Substitutions in a minibinder directed at a Kaiserbacteria methyltransferase DNA binding domain

The starting design was a 78-residue minibinder of four helices, which lay against its target mainly through the second and fourth. The target was a methylated-DNA-[protein]-cysteine S-methyltransferase DNA binding domain-containing protein from Candidatus Kaiserbacteria. All structures and outcomes described here were computed rather than measured, and may not reflect real binding.

Target sequence: MKRKVLGKTFSERVVELACSVPSGRVTTYGDLARAAGGTPMTAQGISGILGKAEKNGVKGIPWHRIVYSDGRVWLDEEHRDARLKLYKKEKIKLDEKNRVIDFDLKRF

Starting binder sequence: MSEKEKEALELIREAAKEAKENPDPDIAFDIFLLSSGTINERLGLSFKEMKEVLKELLENEPIKPEQVKEFVENFVRQ

Backbone model:
């Protein structure tokens, strides 16, 4: 139903918008949801949408550029080193609580 | 359940039925996600209230496709 009216599904718009976030910039799950035509609740579906897209062959999803609403980035032990290298390469600085410094300026 | 939660449950049941009847699982997922998000916003449900509504749905309804079921399960587990 909605695909016919909008031309693309919400899931397709989420993937497209996530992949459009440029190097050195970040977005939030809430911002992606809103930009794709959803509501705050639909932000809860974004990680699943992006994960499914990866399993289906979409490459280059910039997971490190999708952060929480307060600018906090996701860093677990398994991904920490790789993520920190990406942030350094893209000149995205983090504070001691792992939040993007100058978040309002970096927020795409 | 409160009256607001009961109303939300009835509306979300309709969204789940519409999603279940769609042969395209990606469209079915979008129907459910967008409809339930709109219902949540329109009725002013908190996260806790929405979790309770989706828990009731999950416990009393077969949910299809699997993508919708997984979303509901993950939401309830938060």

On binder helix 2, D26 formed a salt bridge with target K52, and D30 hydrogen-bonded to target T9, S11 and the backbone of F10. Binder F29 rested on target I49, while binder L33 and L34 covered target F10. Target M41 was surrounded by binder S36, M50, F71 and F75, and target Q44 was hydrogen-bonded to the binder's terminal Q78. Each candidate was made from the best design so far, the incumbent, and compared with it.

The first candidate carried Q67R, in helix 4, where the glutamine lay against target K52. Predicted target engagement improved, and the substitution was kept. The arginine also lay against K52, bringing like charges together. Its long side chain may have packed well enough to offset the repulsion, but the contacts did not explain the gain.

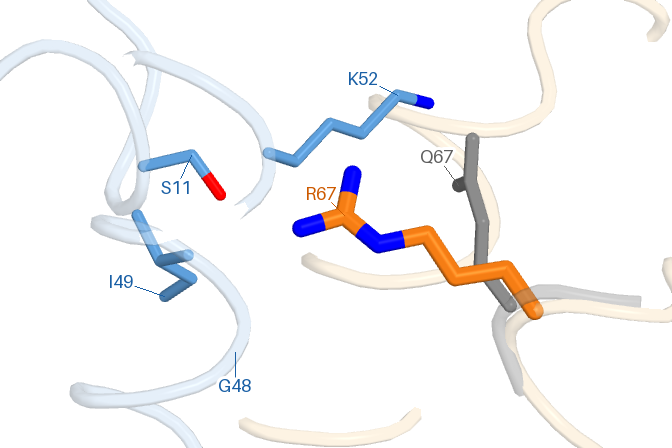
Q67R near target S11, G48, I49 and K52, with the old side chain gray, the new one orange and target residues blue. Here and below, any dashes link polar atoms that lie close in one sampled model; the description keeps to bonds found in a majority of the models.

S36A changed a helix 2 serine that contacted target M41. Predicted binding rose, and this candidate became the incumbent. Alanine preserved the contact, and removing the hydroxyl probably gave the nonpolar methionine a more suitable neighbour.

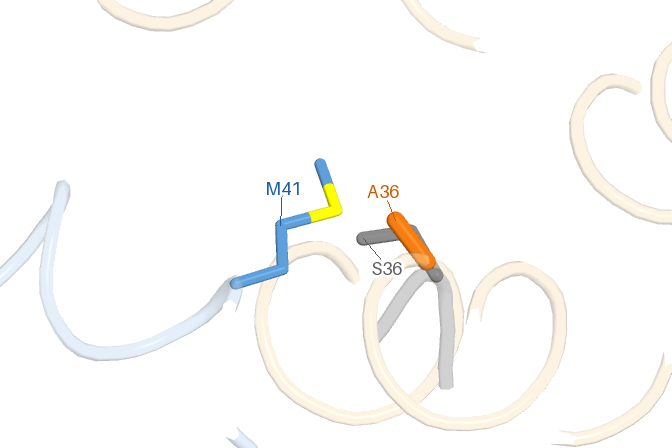
S36A beside target M41.

One turn along, N40Q lengthened an amide that only grazed target M41. In this binder, the substitution was predicted to reduce binding, and it was set aside. Glutamine made similarly marginal contact, leaving no evident reason for the loss.

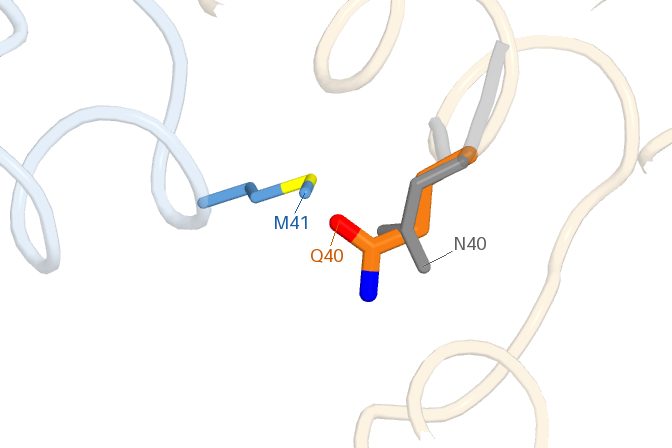
N40Q near target M41.

A36I and T38I were introduced together in helix 2, where the alanine met target M41 and the threonine brushed target T39. Swapping in the pair was expected to leave a far weaker binder, and neither was kept. No reliable bound arrangement emerged. Crowding of target M41 was a plausible cause, although the two substitutions could not be separated.

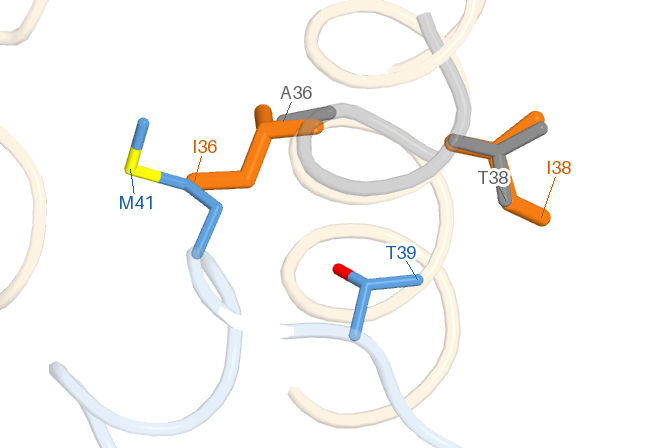
A36I and T38I with target T39 and M41.

Q78R replaced the terminal glutamine that hydrogen-bonded to target Q44. Modelled engagement was reduced relative to the incumbent, which remained in place. Arginine retained a hydrogen bond to Q44, while elsewhere binder D26 stopped packing against target K52. Whether that distant change mattered was unclear.

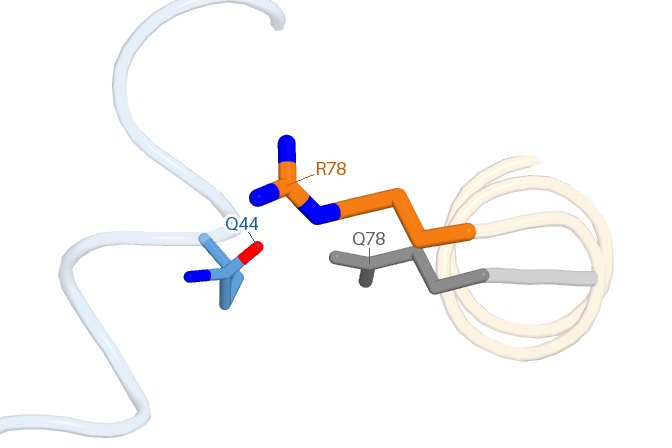
Q78R beside target Q44.

In helix 3, L54T replaced a leucine lying just within reach of target M41. Predicted binding dropped sharply, and the leucine was retained. The candidate could not be placed on the target with confidence. Since the original contact was so light, the smaller, more polar threonine may have disturbed the binder's own packing.

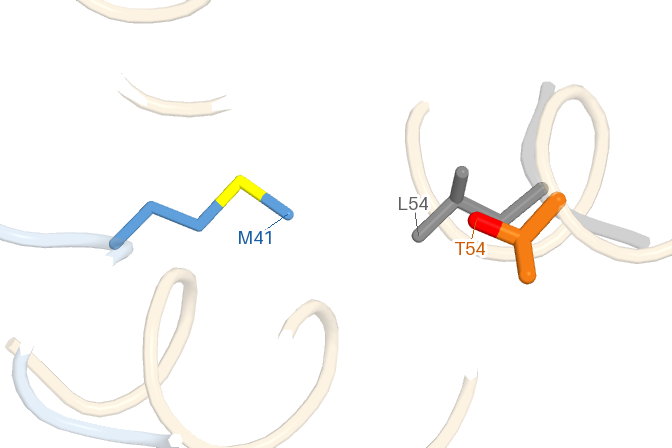
L54T laid onto the incumbent's pose, near target M41.

E21D shortened an acidic side chain in helix 1 that had no consistent contact with the target. The change was predicted to reduce binding greatly and was discarded. The binding mode became uncertain, which no lost contact could explain. Aspartate favors helices less than glutamate does, so an effect on the fold was possible.

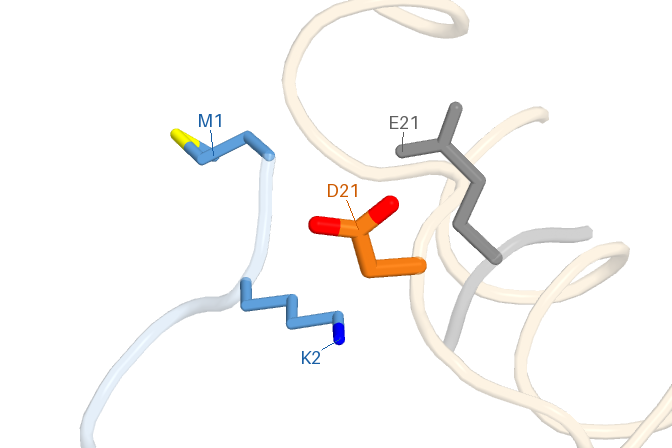
E21D laid onto the incumbent's pose, with target M1 and K2.

N40Y put an aromatic ring in place of the helix 2 asparagine at the edge of target M41. Swapping in tyrosine was expected to leave a much weaker binder, so the incumbent stood. No dependable complex was obtained, perhaps because the ring was too bulky for the space beside the methionine.

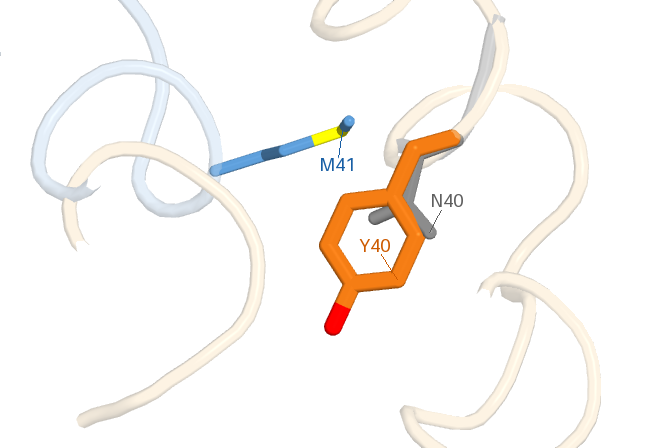
N40Y superimposed on the incumbent's pose, beside target M41.

F29L removed the helix 2 ring that rested on target I49. Computed engagement fell far below that of the incumbent, and phenylalanine stayed. The candidate had no well-defined position on the target. Leucine is also hydrophobic, which suggested that the ring's reach or flat shape mattered here.

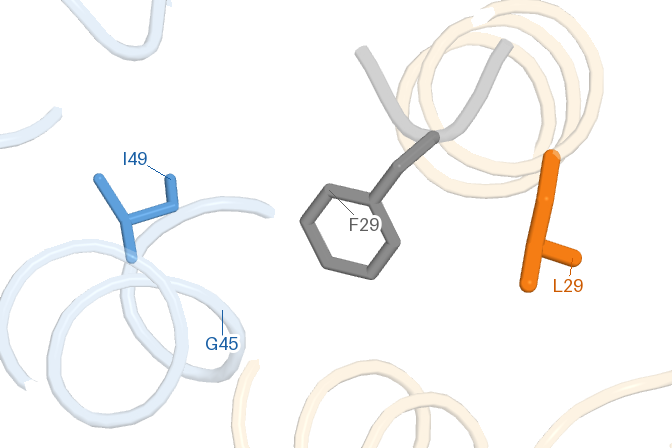
F29L laid onto the incumbent's pose, with target G45 and I49.

K64L replaced a loop lysine that made no sustained contact with the target. Predicted binding rose, and the substitution was carried forward. Leucine likewise stayed clear of the target, so any benefit was presumably indirect, perhaps through the loop leading into helix 4. Binder D26 again lost its packing against target K52, making that loss a poor explanation for the earlier Q78R result.

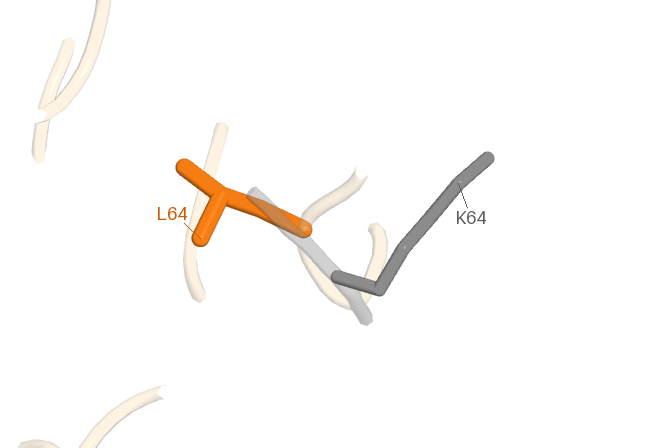
K64L, with no target residue close enough to be drawn.

A36V enlarged the helix 2 alanine that sat against target M41. In this binder, valine was predicted to reduce binding, and it was not adopted. Despite its size it only skimmed M41, and binder F71 lost its contact with that methionine. A branched side chain probably disrupted the fit, consistent with the earlier isoleucine-containing pair, whereas alanine was both small and nonpolar.

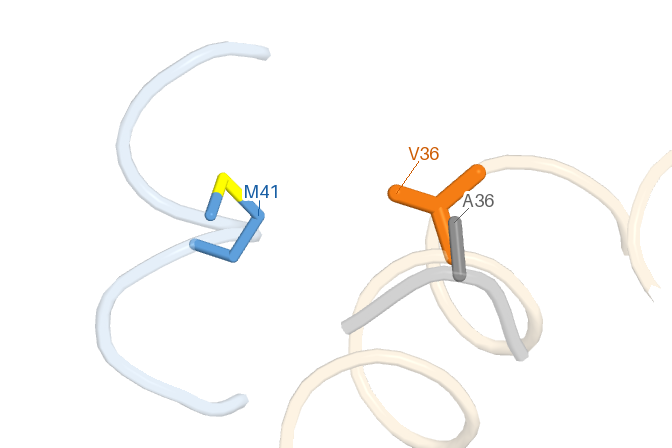
A36V beside target M41.

K4R in helix 1 was combined with L58K in helix 3, at positions that had no regular target contact. Swapping in the pair was expected to leave a weaker binder, and both were dropped. Neither new residue engaged the target, so the contacts offered no explanation. A charge in place of leucine might have unsettled the helical bundle, but that change was not tested alone.

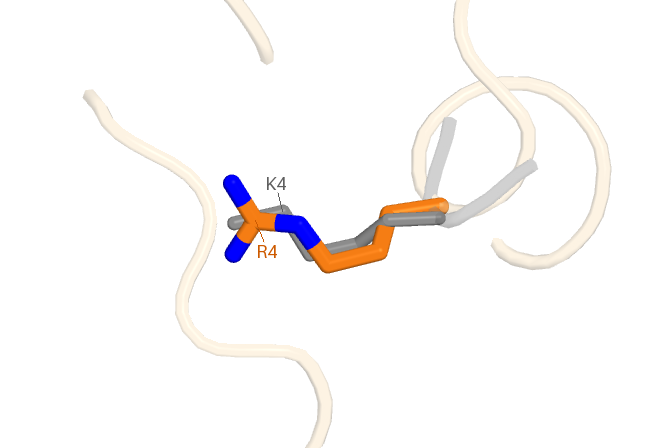
K4R, with no target residue near enough to be shown.

M50Y changed the helix 3 methionine that packed against target M41. Predicted engagement was greatly reduced, and the incumbent was unchanged. The candidate lacked a reliable binding mode, possibly because a rigid, hydroxyl-bearing ring could not adapt to the target as the flexible methionine had.

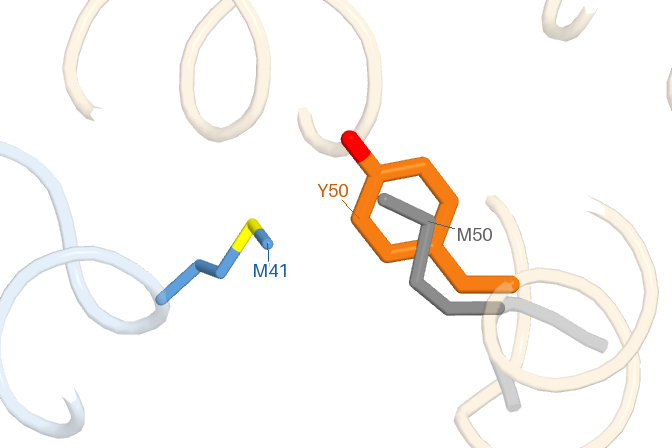
M50Y beside target M41.

R67W replaced the helix 4 arginine lying alongside the similarly charged target K52. Given this substitution, computed binding dropped steeply, and arginine was retained. Tryptophan still contacted K52, now without the like charge. Relieving that repulsion was evidently not enough, and the position seemed to suit a long, flexible, polar side chain better than a broad ring.

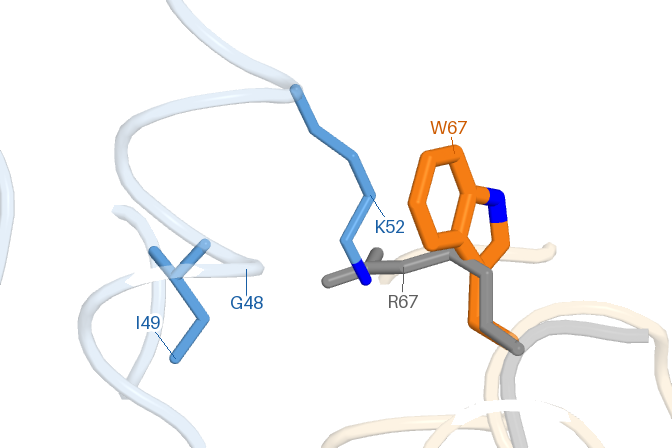
R67W with target G48, I49 and K52.

F29Y added a hydroxyl to the helix 2 ring that met target I49. It was predicted to reduce binding, though less severely than F29L had, and was rejected. Tyrosine maintained the I49 contact. The ring thus appeared to preserve the fit, while its hydroxyl may have been costly to bury against a nonpolar surface.

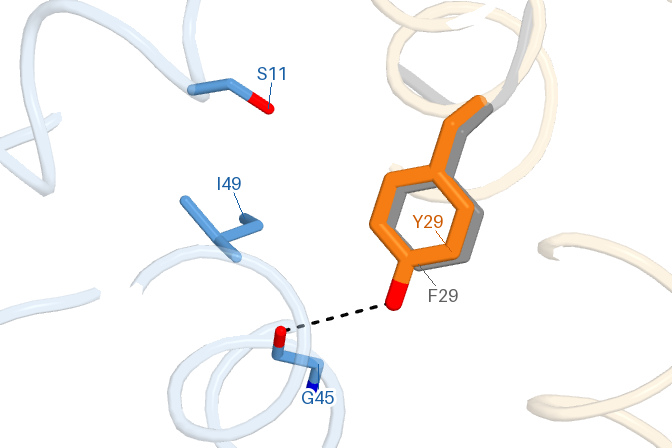
F29Y with target S11, G45 and I49.

I39T and N40Q altered adjacent residues of helix 2. The isoleucine had no persistent target contact, whereas the asparagine by now packed against target M41. Swapping in both was expected to leave a stronger binder, and the pair entered the incumbent. The threonine stayed off the target and the glutamine kept the M41 contact, so the contacts did not account for the gain. Because N40Q alone had been unfavorable, its effect may have depended on I39T or the intervening K64L, or I39T may simply have outweighed it.

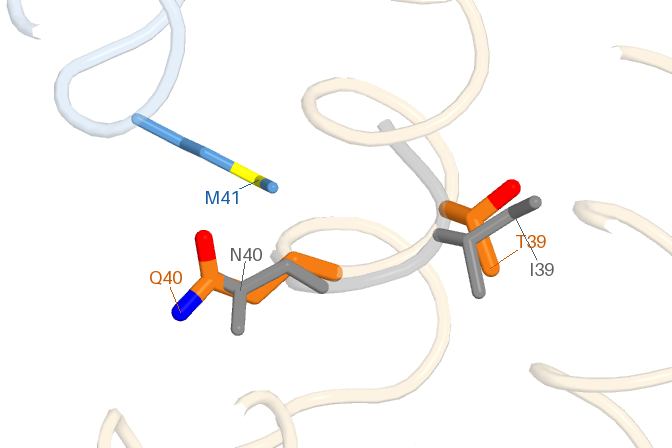
I39T and N40Q near target M41.

L34E and Q40L, also in helix 2, replaced a leucine lying on target F10 and the glutamine lying on target M41. Modelled engagement was much reduced relative to the incumbent, and neither was kept. The complex could no longer be predicted with confidence. A carboxylate against the phenyl ring of F10 was a likely liability, although Q40L could also have contributed.

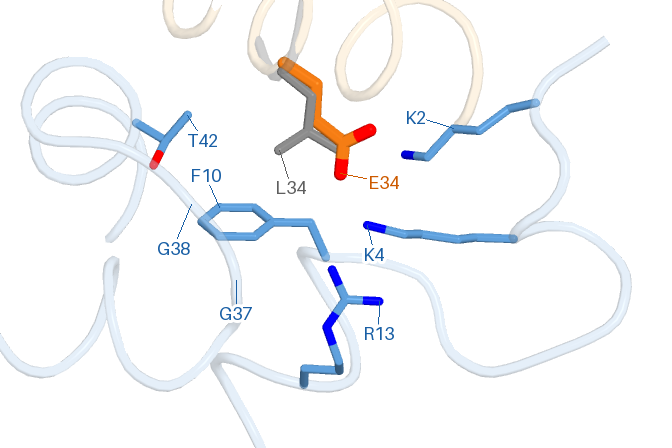
L34E with target K2, K4, F10, R13, G37, G38 and T42.

N22E changed a loop residue with no stable target contact, and the accompanying P25D changed a proline at the start of helix 2 that lightly touched target K52. Predicted binding rose, and both were adopted. Binder D25 packed against K52 and formed a salt bridge with it, binder E22 just reached target R3, and binder D30 gained a hydrogen bond to the target F10 backbone. Added negative charge probably suited these basic target residues, though neither substitution was isolated.

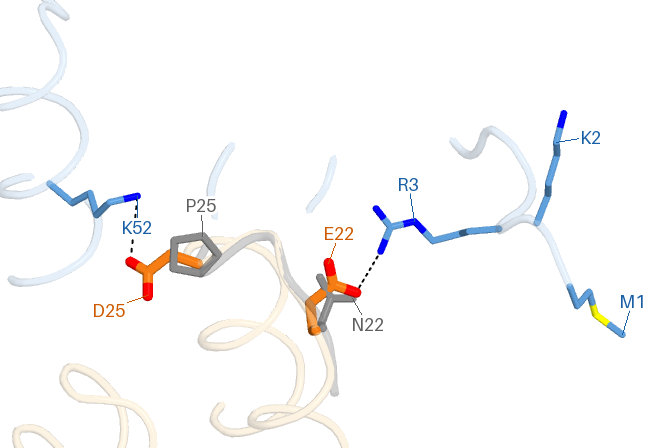
N22E and P25D with target M1, K2, R3 and K52.

D25T and L33K replaced, in helix 2, the aspartate paired with target K52 and the leucine seated against target F10, T42 and G45. Together they were predicted to reduce binding greatly, and the incumbent was retained. No trustworthy placement on the target was found. Losing the salt bridge, burying a lysine in a largely nonpolar site, or both could have been responsible.

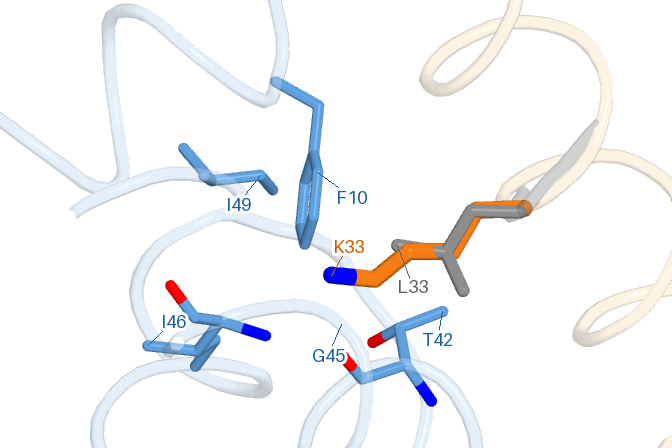
L33K laid onto the incumbent's pose, with target F10, T42, G45, I46 and I49.

The best design overall therefore carried N22E, P25D, S36A, I39T, N40Q, K64L and Q67R. Its interface was modelled with confidence, and it was predicted to bind far better than the starting design.

Final binder sequence: MSEKEKEALELIREAAKEAKEEPDDDIAFDIFLLSAGTTQERLGLSFKEMKEVLKELLENEPILPERVKEFVENFVRQ

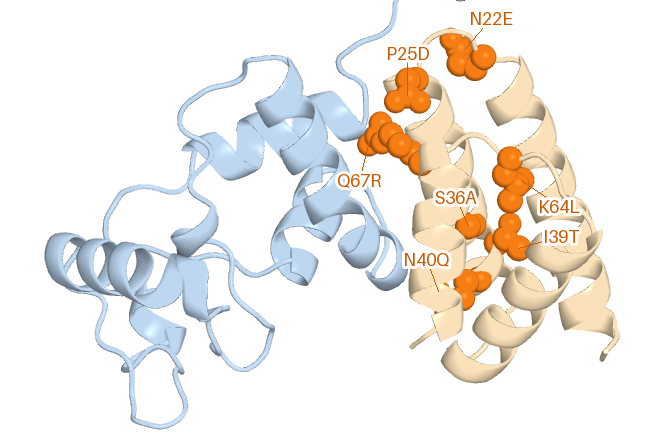
The whole final complex, with the target pale blue, the binder pale orange and the side chains that differ from the start as orange spheres.

Taken together, the predictions favored a closely fitted nonpolar centre bordered by acidic residues. Binder position 29 did best with phenylalanine against target G45 and I49, and binder positions 33 and 34 with leucines against target F10, although the leucines were only replaced alongside other changes. Around target M41, the preferred binder residues were a small alanine at 36 and a flexible methionine at 50, with glutamine at 40 accepted only in company with I39T. Binder F71 and F75 supplied aromatic contacts to target M41 and Q44 but were never varied.

At the polar margins, the favored design had aspartates at 25 and 26 paired with target K52, an aspartate at 30 hydrogen-bonded to target S11 and the F10 backbone, and glutamine at 78 facing target Q44. Of these, binder D26 and D30 were also untested. Arginine was preferred at binder position 67, despite its like charge with target K52. The predictions argued against branched or bulky replacements around target M41, against removing or hydroxylating the ring of binder F29 and, less directly, against charged replacements for the leucines on target F10. They also favored keeping binder E21 and L54, whose replacement was very costly even though they made little or no contact with the target.